# Redesigning a nanobody against a mitochondrial protease subunit

The target was mitochondrial inner membrane protease subunit 2, from Pentapetalae.

Target sequence: MVSLPTWFRYIVHKLEYSATISWKNYQGGQITDRELRDAVWKNLFQGKLTYLHWNKGQEMAPSIGAQGGTLLVRKIPAADPSAVFFQGYTKIELDAYEYACFVGDVVVLKDPEKADNYLVRRLAAIEGYEMLSTDEKDEPFVLEKDECWVLADNESLKPKEANDSRKFGPVSMTDIVGRVIYCLRTAVDHGPVQNSHSSMRKDTPVLQVELDVDEMAKNHKA

Starting nanobody, numbered sequentially along the chain: QVQLVESGGGLVQAGGSLRLSCAASGRTSSIDFMGWFRQAPGKEREFVAAIALSSGRTYYADSVKGRFTISRDNAKNTVYLQMNSLKPEDTAVYYCAASVRGVVSRHPNFYNYWGQGTQVTVSS

Predicted complex (target, then binder):
Amino acid sequence: MVSLPTWFRYIVHKLEYSATISWKNYQGGQITDRELRDAVWKNLFQGKLTYLHWNKGQEMAPSIGAQGGTLLVRKIPAADPSAVFFQGYTKIELDAYEYACFVGDVVVLKDPEKADNYLVRRLAAIEGYEMLSTDEKDEPFVLEKDECWVLADNESLKPKEANDSRKFGPVSMTDIVGRVIYCLRTAVDHGPVQNSHSSMRKDTPVLQVELDVDEMAKNHKA
Amino acid sequence: QVQLVESGGGLVQAGGSLRLSCAASGRTSSIDFMGWFRQAPGKEREFVAAIALSSGRTYYADSVKGRFTISRDNAKNTVYLQMNSLKPEDTAVYYCAASVRGVVSRHPNFYNYWGQGTQVTVSS
């Protein structure tokens, strides 16, 4: 049974997520004040913060098995610079936000080269990082606002084979749709994904409440 | 697999010099960058310098520009950090790091392999 402190932290995460999603719809004029309140209540009690994602390929080995794995993904609402909820926040306030991504997190992102595809990569750099290249033709550059750099974990792949930022360059932070918090490689080989310390602390209550290893094993593809 | 072994640390007076060495062994042909980080007690590991092994291009933290020089000897699979005009705030454990990424940042997560560290103490 999940402890009361853990359950309370989980409910706070659900409330924050529900409010964020509903607020975006309210700002767009899609719903009334009453509909906003009703949507927050519905999402709080009926929705989950996670979903299952099957990832094939060797790009994230060994973190995600060489033949792929079944992943538990925590949803992250896409950042919208025009959203009033985020307006006026400093970088420190945004970094403290419960579902913010941090460098070191394994994320699910929209494939910049294929419209209906998603990639699983490690967030390696964000705004302000100076990127240095071995190629004399490539000038060093600094990642700009809302840009990030993602990398495959598999060191055995050449940069062109890895299908990460070394091939397609920086990607938008708004293309990140989730953080991977648990991986099942086989029915007996599964565990939490190593993310940033900040993210792992924030995800602990969500993982403790929503993890169902038997369900992940049932949905596992080879 | 790459192994990194640092040497050259020690105690030196402020204004003095030290030269750190880092010898790489194992599958060294895949290494694109080597560099140095340092960690003072109670602080996070901080970037000091890096060198691209193919081009020789060097990069330095602002706090050490003009005082520290990174260099390489590809025949020996070794990089060096010449530290001049040392200050007490340079006191830290210095770690050698290596990357196979092709592109790196000043952040430690871009470096795949690490040495065990060598202590540098600068007395006033």

All structures and binding outcomes here were predicted by computer, not measured.

## Trial 1: F33I, Y59F, H107N and N112T

The binder's Phe33 lay against target residues Leu132 to Thr134, and its Tyr59 touched Leu132 and hydrogen-bonded to the Ser133 backbone. Its His107 met the target's Tyr129, and its Asn112 hydrogen-bonded to Glu155.

Under these four changes, predicted binding was worse, and the starting nanobody remained the working design. The variant could not be placed reliably on the target, and no single change could be blamed.

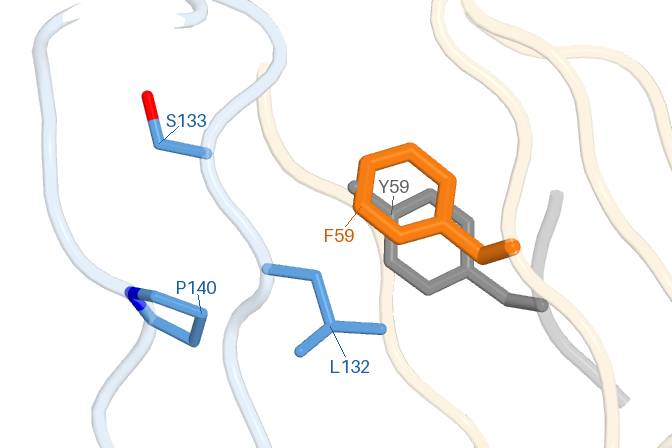
Y59F near the target's Leu132, Ser133 and Pro140, with the old side chain gray, the new one orange and target residues blue. Each close-up shows one of several predicted models, with close polar atoms joined by dashes; the description keeps to bonds found in a majority of the models.

## Trial 2: V103I

Val103, in the binder's CDR3 loop, rested against the target's Met131 and Trp149.

The predicted affinity conferred by V103I exceeded that of the working design, and the change was kept. Isoleucine retained both contacts and reached the target's Arg166. Its extra carbon probably filled this hydrophobic spot more fully, although the binder's Ala52 and Tyr59 each lost a contact.

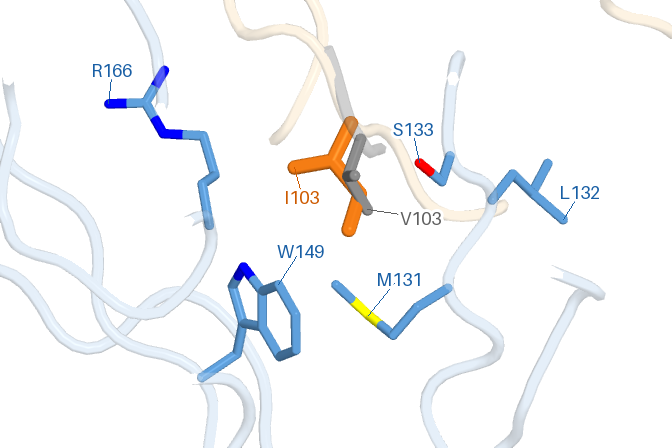
V103I with the target's Met131, Leu132, Ser133, Trp149 and Arg166.

## Trial 3: S54V, R106S and Y113G

The binder's Ser54 grazed the target's Thr134, its Arg106 formed a salt bridge with Glu130, and its Tyr113 hydrogen-bonded to Glu155.

Neither the variant nor the working design was clearly the better predicted binder, so the changes were dropped. Val54 and Gly113 made no lasting contact, and Ser106 only brushed Glu130. The lost polar interactions may have been worth little, as often happens where water competes for them.

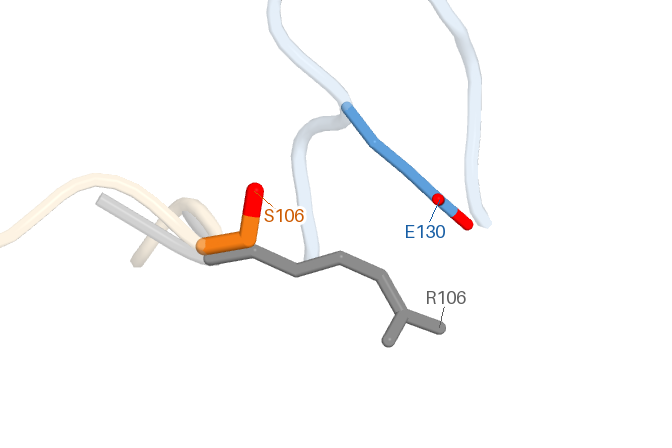
R106S beside the target's Glu130.

## Trial 4: D32N, S55H, N109L and F110I

The binder's Asp32 and Ser55 touched the target's Thr134 and Glu136, respectively, and its Asn109 hydrogen-bonded to the Ala124 backbone. Its Phe110 covered the target's Ala124, Ala125, Tyr129, Met131, Trp149 and Leu151.

With these changes introduced, predicted affinity fell sharply, and they were discarded. No dependable complex emerged. Leucine cannot make asparagine's side-chain hydrogen bond and isoleucine covers less than phenylalanine, but neither effect was isolated.

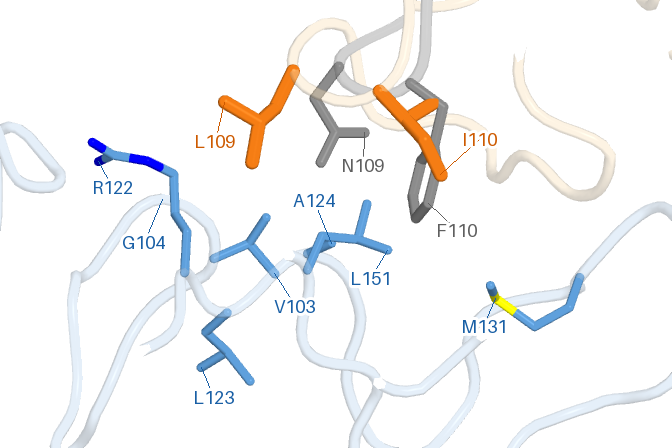
F110I and N109L near target residues including Leu123, Ala124, Met131 and Leu151.

## Trial 5: S55N, R57K, Y59M and I103M

The binder's Ser55 touched the target's Glu136, while its Arg57 bonded to the Asp138 backbone and paired with Glu139. Its Tyr59 lay against Leu132 and Pro140, and its Ile103 against Met131, Trp149 and Arg166.

Under this set, predicted binding was essentially unaffected, and the working design stayed. Asn55 made only glancing contact, Lys57 kept the backbone bond without the salt bridge, and Met59 touched the target's Glu130 and Leu132. Met103 left Arg166 but added Leu132, Ser133 and Phe141. Gains and losses may have cancelled.

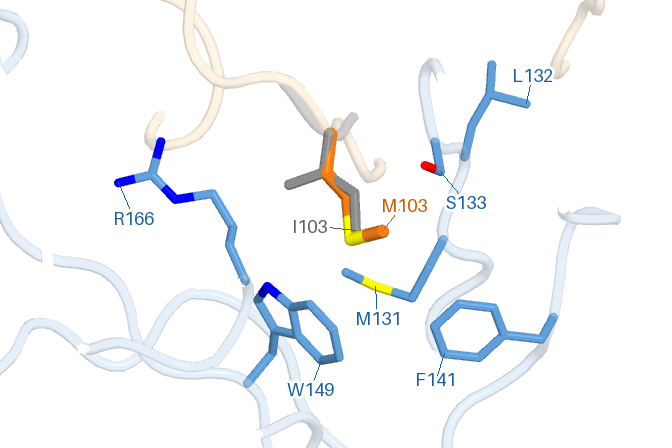
I103M among the target's Met131, Leu132, Ser133, Phe141, Trp149 and Arg166.

## Trial 6: S30I

Ser30, in the binder's CDR1, had no steady partner on the target.

The computed affinity conferred by S30I roughly equalled that of the working design, and the change was set aside. Isoleucine found no partner either, which probably explained the tie.

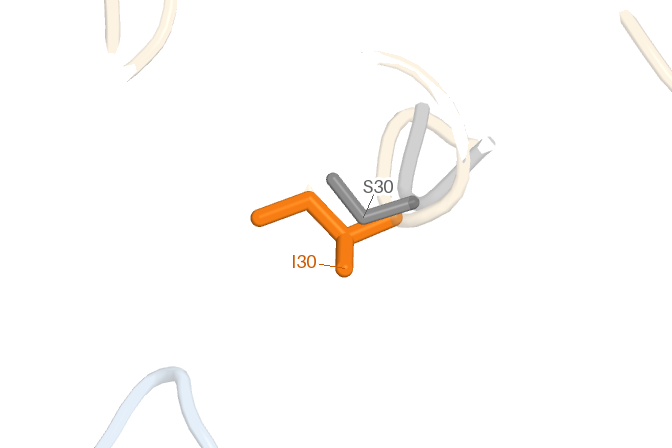
S30I, with no target residue near enough to be drawn.

## Trial 7: V104F

The binder's Val104 rested on the target's Leu132, and their backbones were hydrogen-bonded.

Of the two, the working design was by far the better predicted binder, and it was retained. Phe104 preserved both interactions, but the binder's Asp32, Phe33 and Ser55 lost contacts with Thr134, Leu132 and Glu136, respectively, while other contacts formed. The ring may have disturbed its neighbours in this setting, though the contacts did not explain so large a drop.

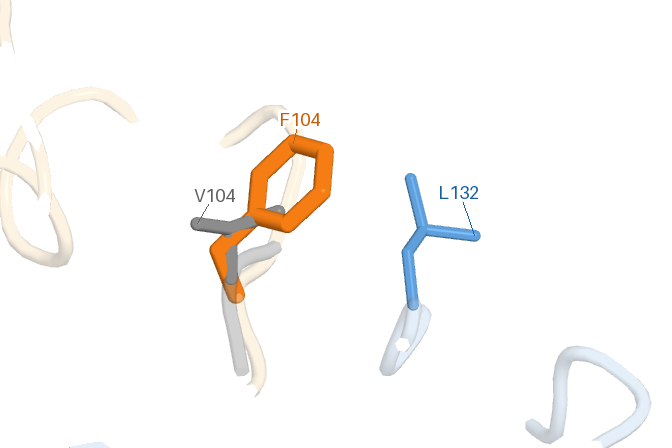
V104F beside the target's Leu132.

## Trial 8: F33V

The binder's Phe33 spanned the target's Leu132, Ser133 and Thr134.

With F33V introduced, predicted affinity fell steeply, and the change was rejected. The variant had no convincing position on the target. Valine was probably too short to cover this stretch, in keeping with the setback in trial 1, which included isoleucine here.

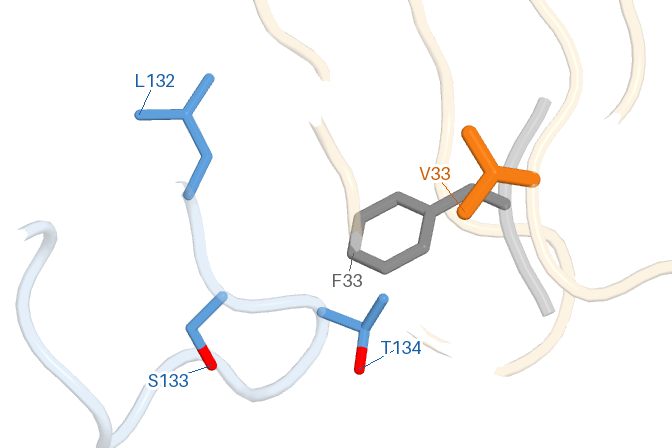
F33V with the target's Leu132, Ser133 and Thr134.

## Trial 9: V104P

The binder's Val104 met the target's Leu132 through both side chain and backbone.

Under V104P, predicted binding was far worse, so valine stayed. No reliable complex was found. Proline lacks an amide hydrogen and restricts the chain, so it likely disrupted the backbone pairing.

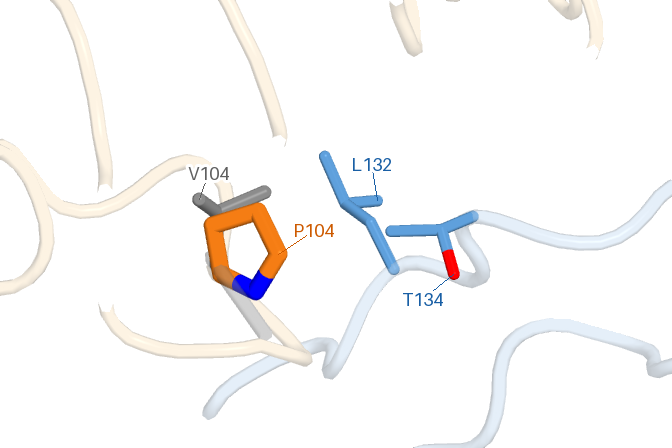
V104P near the target's Leu132 and Thr134.

## Trial 10: V104F, H107Q, F110P and Y111N

The binder's Val104 paired with the target's Leu132, and its His107 touched Tyr129. Its Phe110 covered the patch around Met131 and Trp149, while its Tyr111 had no stable contact.

The predicted affinity conferred by these changes far exceeded that of the working design, and all four were carried forward. Phe104 kept the Leu132 pairing. Gln107 still touched Tyr129 and added a hydrogen bond to the target's Glu130 backbone, and Asn111 bonded to the Leu123 backbone. Pro110 gave up the broad patch and touched the target's Val103.

Since V104F alone had done badly, its effect apparently depended on its companions. A reshaped CDR3 may have accommodated the ring and allowed the new bonds, but no one change could be credited.

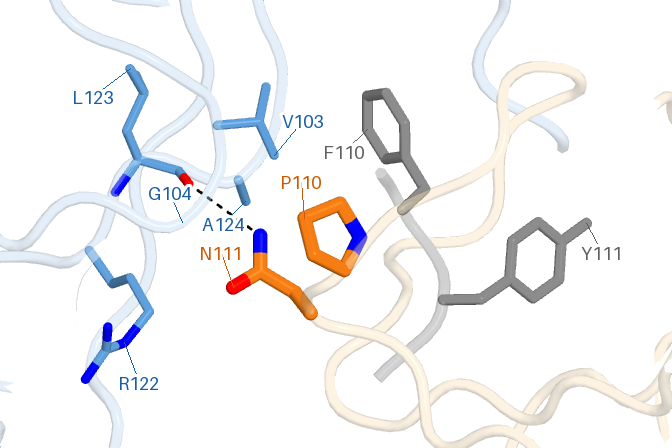
F110P and Y111N near the target's Val103, Gly104, Arg122, Leu123 and Ala124, with the old binder laid onto the new pose.

## Trial 11: A52K

Ala52, in the binder's CDR2, touched the target's Thr134.

Neither the variant nor the working design stood out as the better predicted binder, and alanine remained. Lys52 kept the contact and hydrogen-bonded to the Thr134 backbone, but the binder's Ser55, Arg57 and Tyr59 lost their bonds to the target's backbone nearby. The exchange seemed to balance out.

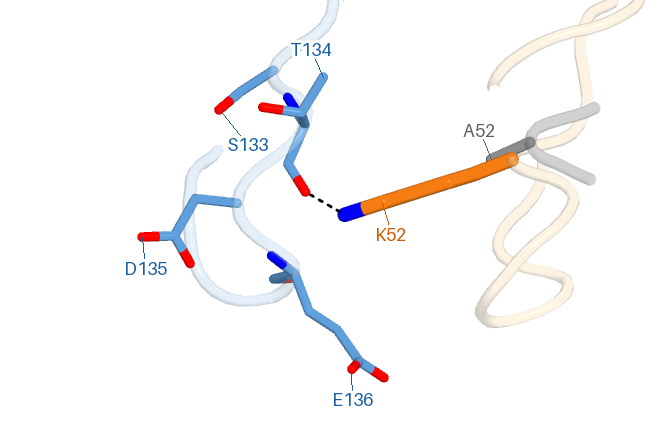
A52K beside target residues Ser133 to Glu136.

## Trial 12: S30I, A52K and V100T

The binder's Ser30 had no regular contact, its Ala52 touched the target's Thr134, and its Val100 lay against Glu155.

With these changes introduced, predicted affinity rose, and the variant became the working design. Thr100 hydrogen-bonded to Glu155, Ile30 also reached that residue, and Lys52 rested on Thr134. The binder's Gly102 gained a backbone bond with Thr134.

Threonine resembles valine in shape but offers a hydroxyl, which suits a glutamate. S30I and A52K had each made little difference alone, hinting at a role for V100T, but it was never tested separately.

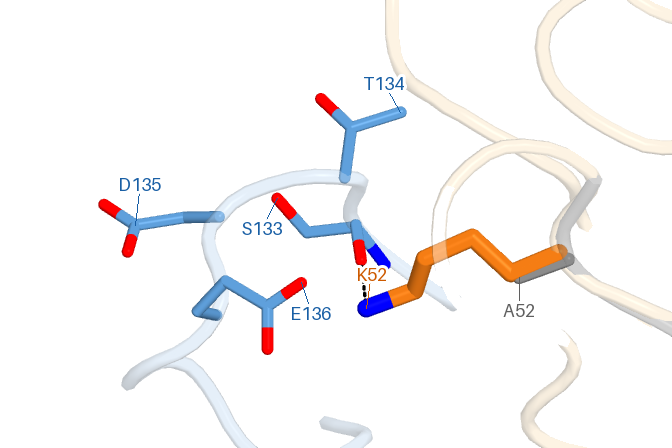
A52K in the combined variant, with the target's Ser133, Thr134, Asp135 and Glu136.

## Trial 13: D32S, G102S and Y113N

The binder's Asp32 touched the target's Thr134, its Gly102 bonded backbone to backbone with that residue, and its Tyr113 hydrogen-bonded to Glu155.

Under these changes, predicted binding was much worse, and none was kept. Ser32 and Asn113 lost steady contact, and Ser102 merely skimmed the target without the backbone bond. Removing Tyr113 had been tolerated in trial 3, so the losses at Thr134 were the likelier cause, though this was not isolated.

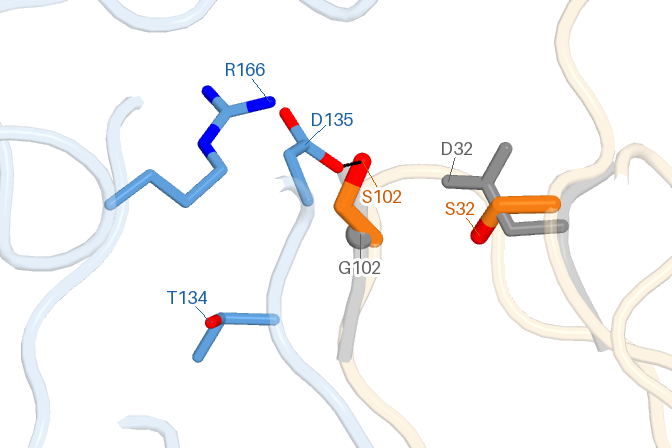
G102S and D32S near the target's Thr134, Asp135 and Arg166.

## Trial 14: R101Y, F104T, Q107R and P110M

The binder's Arg101 formed a salt bridge with the target's Glu155, bonded to the Ala152 backbone and touched Leu151 and Arg166. Its Phe104 paired with Leu132, its Gln107 engaged Tyr129 and Glu130, and its Pro110 met the target's Val103.

The predicted affinity conferred by this set trailed far behind that of the working design, which stayed. No trustworthy complex formed. Losing arginine's charge could have contributed, as could any of the other changes.

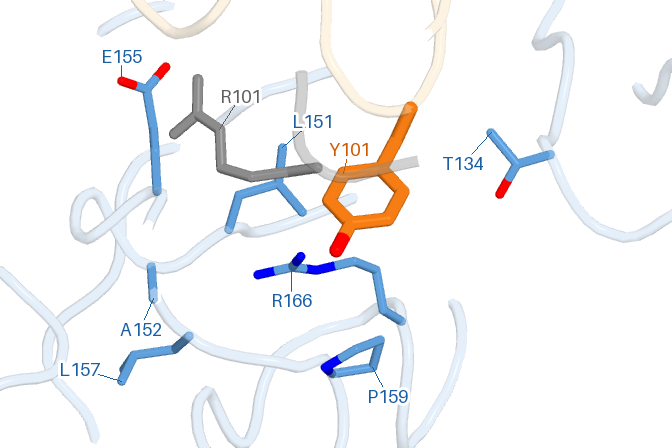
R101Y near target residues including Leu151, Ala152, Glu155 and Arg166, with the variant laid onto the earlier design's pose.

## The final design

The best design came from trial 12 and carried S30I, A52K, V100T, V103I, V104F, H107Q, F110P and Y111N. Its interface was modelled with confidence, and it was predicted to bind far better than the starting nanobody.

Final sequence: QVQLVESGGGLVQAGGSLRLSCAASGRTSIIDFMGWFRQAPGKEREFVAAIKLSSGRTYYADSVKGRFTISRDNAKNTVYLQMNSLKPEDTAVYYCAASTRGIFSRQPNPNNYWGQGTQVTVSS

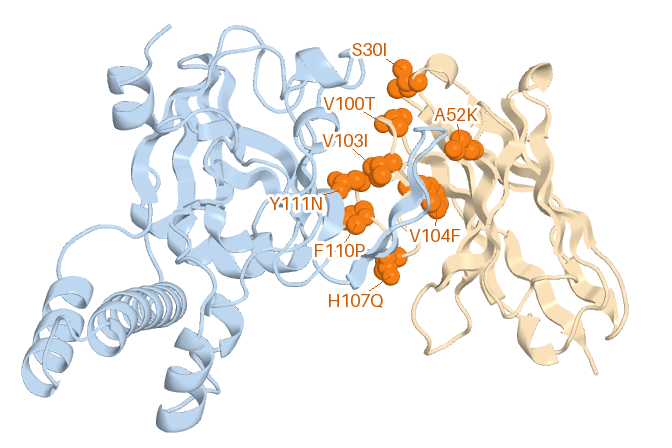
The whole final complex, with the target pale blue, the binder pale orange and side chains that differ from the start as orange spheres.

## What this target wants from a binder

The predictions favored a binder that followed the target's Glu130 to Thr134 stretch, with backbone bonds from binder positions 102, 104 and 106 and an aromatic ring at 33. Binder position 103 suited a sizeable hydrophobic side chain against Met131 and Trp149, with isoleucine ahead of valine.

Around the target's Glu155, the favored design offered hydrogen-bond donors at binder positions 100 and 113 and a positive charge at 101. Its Gln107, Asn109 and Asn111 bonded to the target's backbone, and its Phe104, Gln107, Pro110 and Asn111 were favored as a group.

The predictions argued against shrinking the binder's Phe33, putting proline at 104, or introducing Phe104 alone. Replacing Gly102 or Arg101 also looked risky, though both were changed only in combination.